The target was an RlpA-like double-psi beta-barrel domain protein from the fungal order Hypocreales. Its site comprised loops and short stretches of strand and helix, with a mixture of aromatic, small and charged residues.

Target sequence: MLFTTLIAALPLALAAPVEQLASRSSGTATYYNPGVGMAACDGVVHPDDTLVAAVSMSYDTSVVCNQKVTVTGPAGSVVVTVVDRCQACDATHIDLSPAAFQAAVGDLGVGKSTVDWAL

Starting 66-residue minibinder: GKSSYTSDDFIYMRDVLNEIEIDLKKSGELKEYVSFKNYREMFEFFKDYLPEEIKEYFEDLLDYEN

Predicted structure:
Amino acid sequence: MLFTTLIAALPLALAAPVEQLASRSSGTATYYNPGVGMAACDGVVHPDDTLVAAVSMSYDTSVVCNQKVTVTGPAGSVVVTVVDRCQACDATHIDLSPAAFQAAVGDLGVGKSTVDWAL
Amino acid sequence: GKSSYTSDDFIYMRDVLNEIEIDLKKSGELKEYVSFKNYREMFEFFKDYLPEEIKEYFEDLLDYEN
């Protein structure tokens, strides 16, 4: 980050810090049906209108459970709680509740979308 | 069908049935999201799209729970 050297007497704040959303975890979002059964993290059935997610079996459950994750996609950003596991997911795939998918991506008919997220 | 089922078996079933749901929405055969109260209801809705061997496995899994 290099600043304009021109105006030393003015705001330090032109540390035009990178306003880049430099995501290191670009991945895929799908949606699933959390309301059909108990979630692996907490044994709770989470209704489809709650903001929850399932992540890859490759993650250590004791580490990822109950983590808050910001998911940013074409429709905006949403914060979800990791409550479950997804067997079909690789490490960059997040499986969202329908409500979370709609908030980050849009219509469920889209099915799948690129999103930015990280644990 | 085995003598021991775990939550991983149910997660697998949900993943498989959800893939069918997504495929049906992409093809236009299913137009709206369908909410289910439990695993049995979800299975019954999609079971005819499953290979017979997989359908038998899921029936055993669901019956074992009950």

All structures and binding outcomes here were computed by a predictive model, and none was measured experimentally. Each round was compared with the reference, the best design up to that point. Residues belong to the binder unless labelled as the target's.

## Round 1: D15V

D15V was predicted to be severely damaging. From helix 1, D15 had hydrogen-bonded to the backbone of target Q87 and A88, despite lying near the like-charged target D95. A valine side chain cannot form such bonds, which may explain why the variant could not be placed reliably.

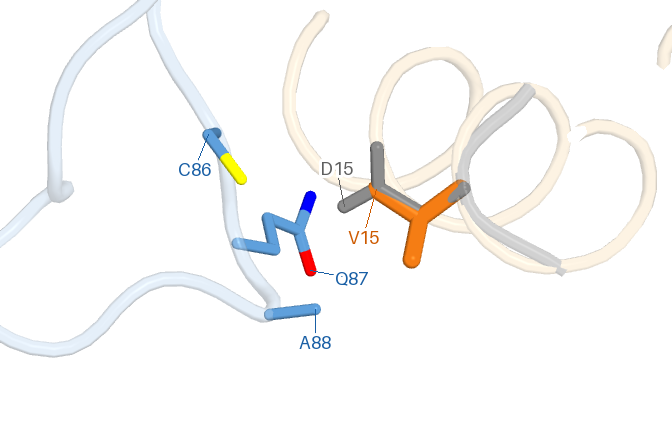
D15V overlaid on the reference pose, with the old side chain in gray, the new in orange and target C86, Q87 and A88 in blue. Throughout, dashed lines are the polar contacts of just the one model drawn; the text counts only contacts that most of the models share.

## Round 2: V34M/F36E

Predicted affinity decreased with V34M/F36E. Both loop residues had been peripheral, V34 grazing target N33 and F36 grazing target N33, G35 and V36. The variant had no dependable binding mode, and such light contacts did not explain the loss.

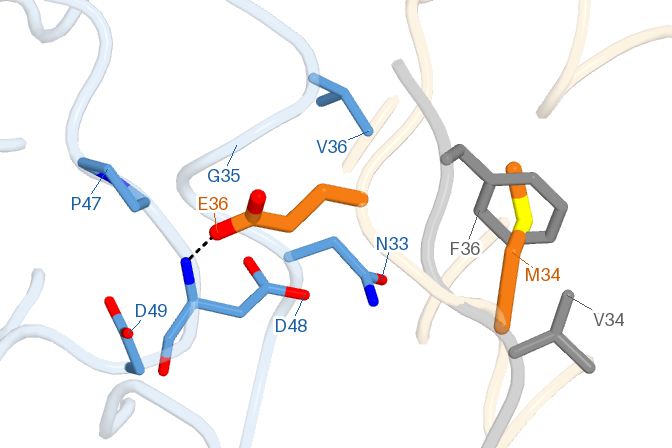
V34M/F36E with target N33, G35, V36 and D48.

## Round 3: S7L

S7L was predicted to be advantageous and was carried forward. Serine had made no lasting contact, whereas leucine rested against target A40, probably adding nonpolar burial near the start of helix 1. Elsewhere, I22 reached target G111, while Y33 lost its contact with target Y31 and its hydrogen bond to target N33.

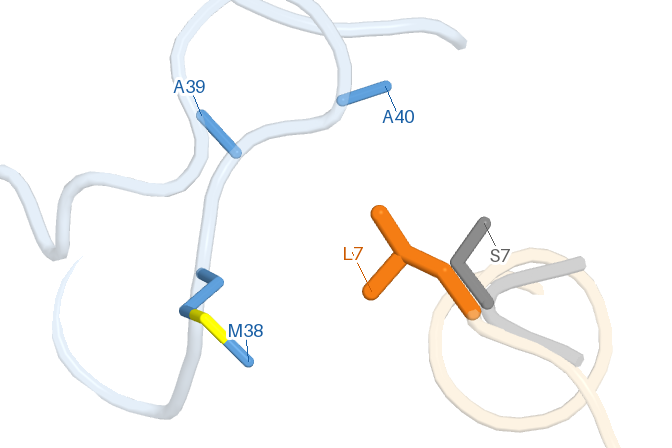
S7L beside target M38, A39 and A40.

## Round 4: R14E/K25L

With R14E/K25L, predicted affinity decreased sharply, and the binder's position became uncertain. R14 had formed a salt bridge with target D84 and lain against target Y32 and V36, while K25 had contacted target Y31, L108 and G109. Charge reversal was a plausible cause, although this round did not separate the substitutions.

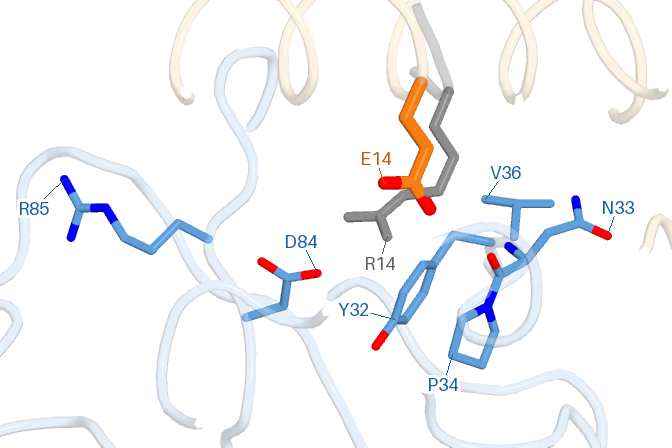
R14E from the double variant, near target Y32, V36, D84 and R85.

## Round 5: Y12F/E21R

Y12F/E21R was predicted to be damaging. F12 sat more closely against target Q87 than tyrosine had, and R21 added a backbone hydrogen bond to the existing contact with target Y31. Losses elsewhere may have outweighed these gains: D15 and N18 gave up hydrogen bonds to target A88 and N33, respectively, and I22 left target Y31.

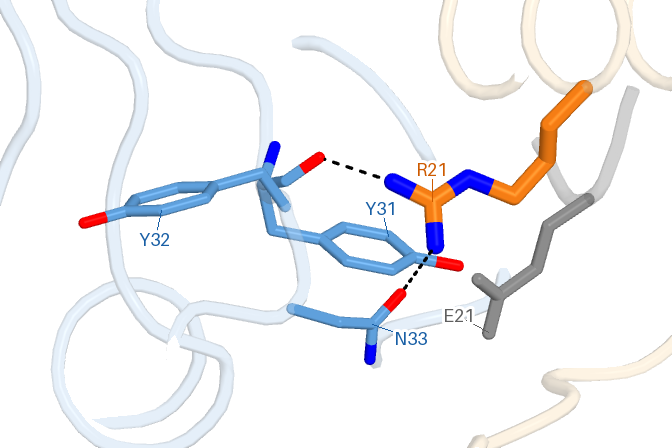
E21R alongside target Y31, Y32 and N33.

## Round 6: R14E

R14E alone greatly decreased predicted affinity, and no convincing complex emerged. K25L was therefore not needed for the damage seen in round 4. Glutamate presumably turned the attraction to target D84 into repulsion, and offered a shorter chain to cover target Y32 and V36.

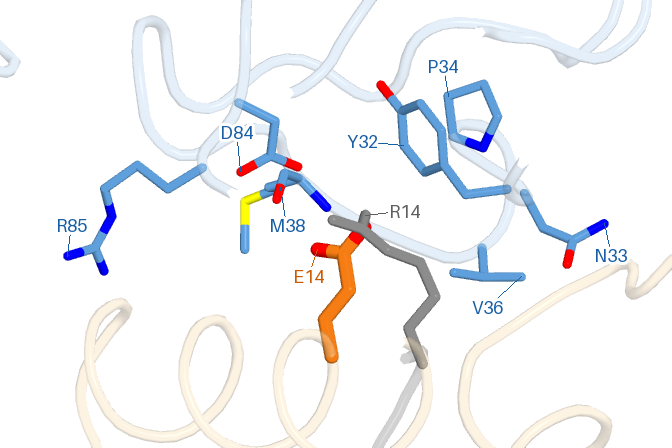
R14E with target Y32, V36, M38, D84 and R85.

## Round 7: Y57F

Y57F was predicted to be tolerated, and the reference was kept. Neither ring at this helix 3 position engaged the target consistently, so the hydroxyl appeared dispensable.

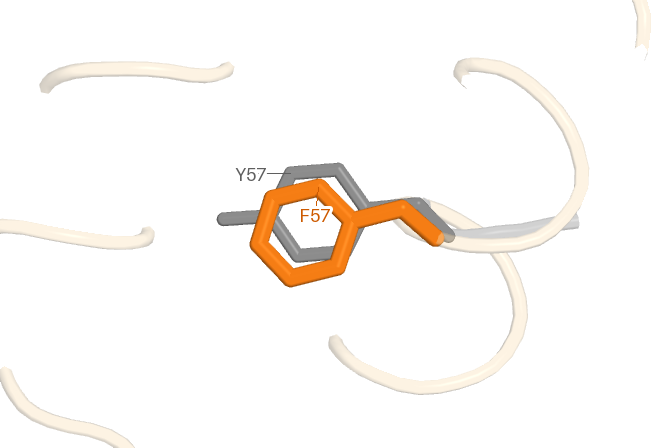
Y57F, with no target residue near enough to be drawn.

## Round 8: K26R/Y57F

Predicted affinity increased with K26R/Y57F, and both substitutions entered the reference. K26 had only skimmed target G109 and V110, but R26 hydrogen-bonded to the backbone of target V110 and leaned on target G111. In addition, I11 gained contact with target Q87 and E21 a hydrogen bond to target Y31, from which K25 withdrew. Because Y57F alone had been neutral, the gain probably came from arginine, whose longer side chain can donate hydrogen bonds to exposed backbone.

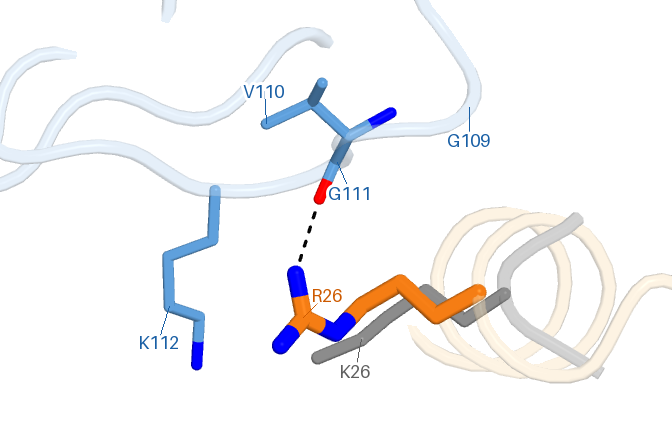
K26R beside target G109, V110, G111 and K112.

## Round 9: L7F/R26W

L7F/R26W was predicted to be highly damaging. L7 had met target A40 and R26 had bonded to the backbone of target V110, but the variant found no trustworthy placement. Bulky rings may have fitted poorly at either end of helix 1, though neither was tested alone.

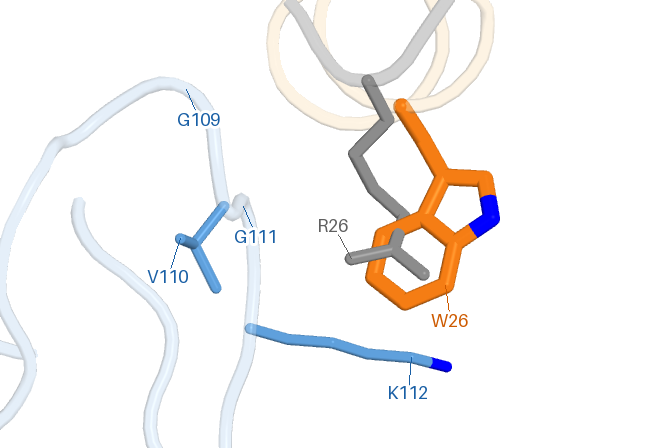
R26W near target G109, V110, G111 and K112.

## Round 10: Y39W

A large decrease in predicted affinity followed Y39W. In helix 2, tryptophan kept tyrosine's main-chain hydrogen bond with target V36 and its contacts with target V36 and G37. D15 and Y33 even gained interactions, so the contacts did not account for the result.

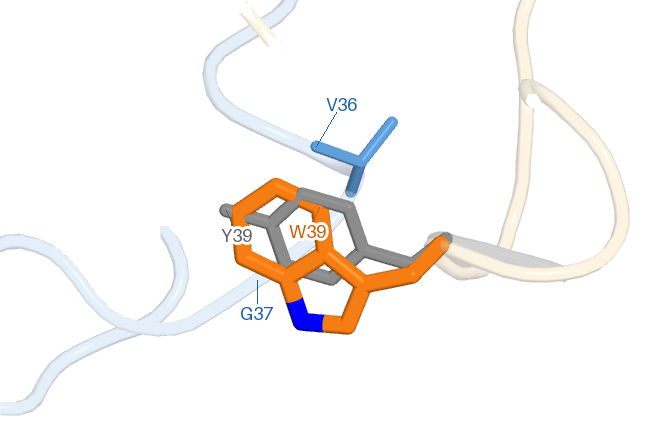
Y39W against target V36 and G37.

## Round 11: L7Y/F36H

L7Y/F36H strongly decreased predicted affinity. Whereas leucine had simply touched target A40, Y7 contacted target M38 and A40 and hydrogen-bonded to their backbones and to target D84. H36 remained as peripheral as F36. Burying a hydroxyl may have cost more than the new bonds returned, but an effect of histidine on the binder loop could not be excluded.

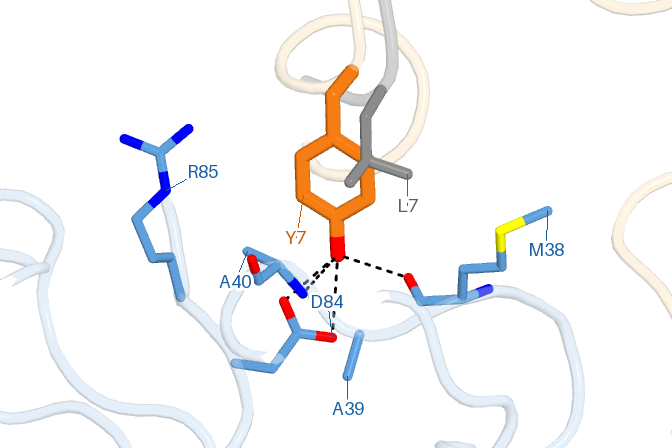
L7Y among target M38, A39, A40, D84 and R85.

## Round 12: Y12F/E21R

Repeated on the newer reference, Y12F/E21R was predicted to be severely damaging. F12 only brushed target Q87, and R21 kept glutamate's hydrogen bond to target N33 but not that to target Y31. As in round 5, N18 lost its bond to target N33 and I22 left target Y31, suggesting that the pair disturbed the middle of helix 1. R26 also parted from target G111.

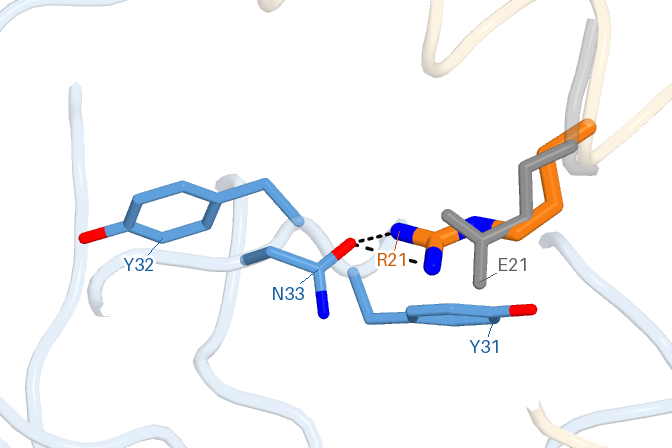
E21R next to target Y31, Y32 and N33.

## Round 13: L7V

Predicted affinity decreased with L7V. Valine, like the original serine, made no persistent contact, and the interaction with target A40 disappeared. Hydrophobicity without leucine's reach was apparently insufficient.

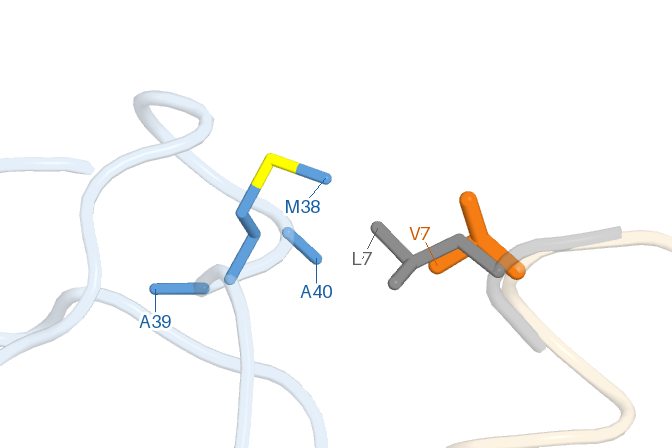
L7V near target M38, A39 and A40.

## Round 14: D15K/K37N

D15K/K37N was predicted to be very damaging and gave no reliable bound arrangement. K37 had scarcely met target G35, whereas D15 had bonded to the backbone of target Q87 and A88. Given round 1, loss of the aspartate was the likelier cause, and an opposite charge near target D95 evidently did not compensate.

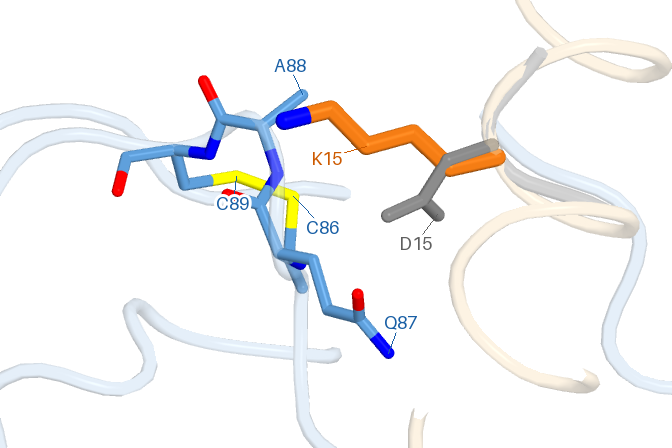
D15K overlaid on the reference pose, with target C86, Q87, A88 and C89.

## Round 15: R26A

R26A decreased predicted affinity. Alanine could neither bond to the backbone of target V110 nor reach target G111. The I11 and E21 interactions gained in round 8 also vanished, supporting a contribution from arginine in this reference.

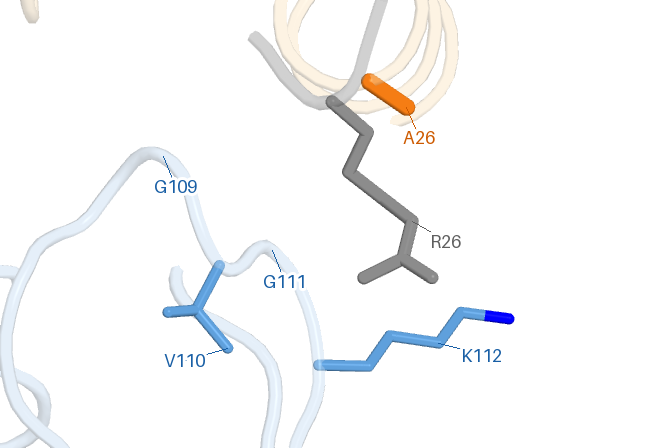
R26A with target G109, V110, G111 and K112.

## Round 16: K25M/E29K

K25M/E29K was predicted to be advantageous and became the reference. K25 had contacted only target G109, while methionine also reached the nonpolar target L108. Position 29 had no stable contact before or after. R26 settled against target V110 and Y33 regained its interactions with target Y31 and N33, although I11 left target Q87 and E21 left target Y31. An uncharged residue may have suited target L108 better, but the share due to E29K was unresolved.

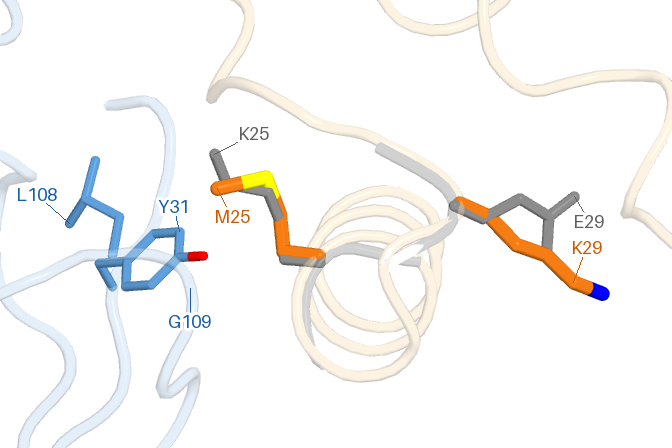
K25M/E29K with target Y31, L108 and G109.

## Round 17: D15W

D15W was predicted to be damaging. Tryptophan lay against target A88 but lost aspartate's hydrogen bonds to the backbone of target Q87 and A88. As with valine and lysine, the missing carboxylate was the probable cause.

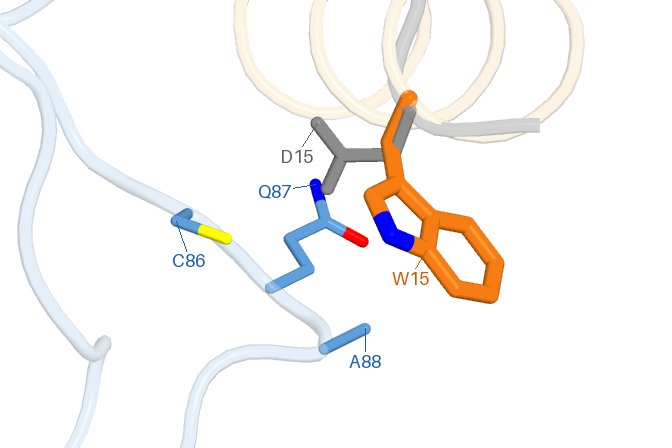
D15W beside target C86, Q87 and A88.

## Round 18: M25A/R26K

M25A/R26K was predicted to be tolerated but did not replace the reference. A25 retained only glancing contact with target L108 and G109. K26 lost arginine's interactions with target V110 and G111 and stayed near the like-charged target K112. New contacts of L7 with target M38 and E21 with target Y31 may have compensated. In either case, neither M25 nor R26 appeared indispensable.

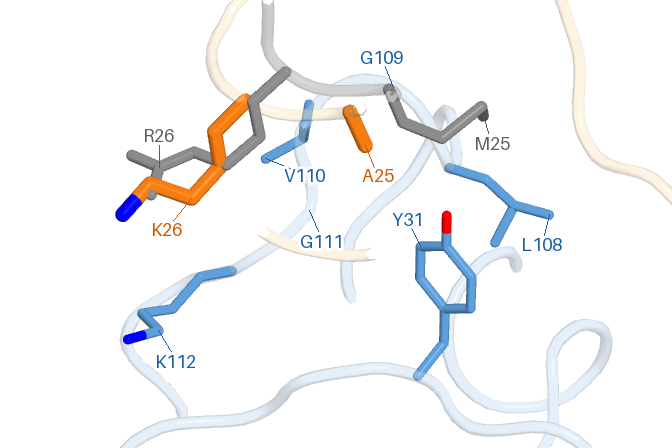
M25A/R26K with target Y31 and L108 through K112.

## Final design

The best design came from round 16 and carried S7L/K25M/K26R/E29K/Y57F. Its predicted affinity was far above that of the start, and its interface was modelled with confidence.

Final sequence: GKSSYTLDDFIYMRDVLNEIEIDLMRSGKLKEYVSFKNYREMFEFFKDYLPEEIKEFFEDLLDYEN

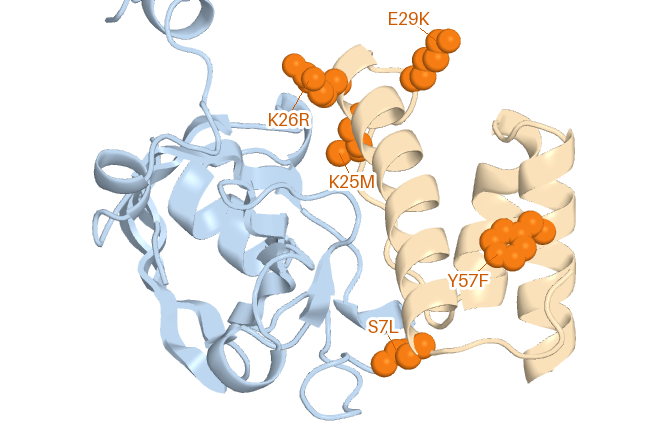
The final complex, with the target in pale blue, the binder in pale orange and side chains differing from the start as orange spheres.

## What the predictions favored

The predictions favored a polar core on helix 1, with arginine at position 14 paired with target D84 and aspartate at 15 bonded to the backbone of target Q87 and A88. Position 7 preferred leucine, an aliphatic side chain long enough to reach target A40. At the other end, methionine at 25 and arginine at 26 suited target L108 through G111, although alanine and lysine together served about equally well. In helix 2, position 39 preferred tyrosine to tryptophan against target V36 and G37.

Other interface positions were never varied, so their preferences remained untested. D8 formed a salt bridge with target R85, N18 and I22 met target Y31, Y33 and S35 hydrogen-bonded to target D48, and M42 lay against target N33 and V36.

The predictions disfavored reversing the charge at 14, replacing D15, shortening L7, enlarging Y39 and truncating R26 to alanine. Aromatic residues at 7 or 26, arginine at 21 and replacements of F36 also fared poorly, though only paired substitutions tested them. Additional contacts alone did not reliably increase predicted affinity.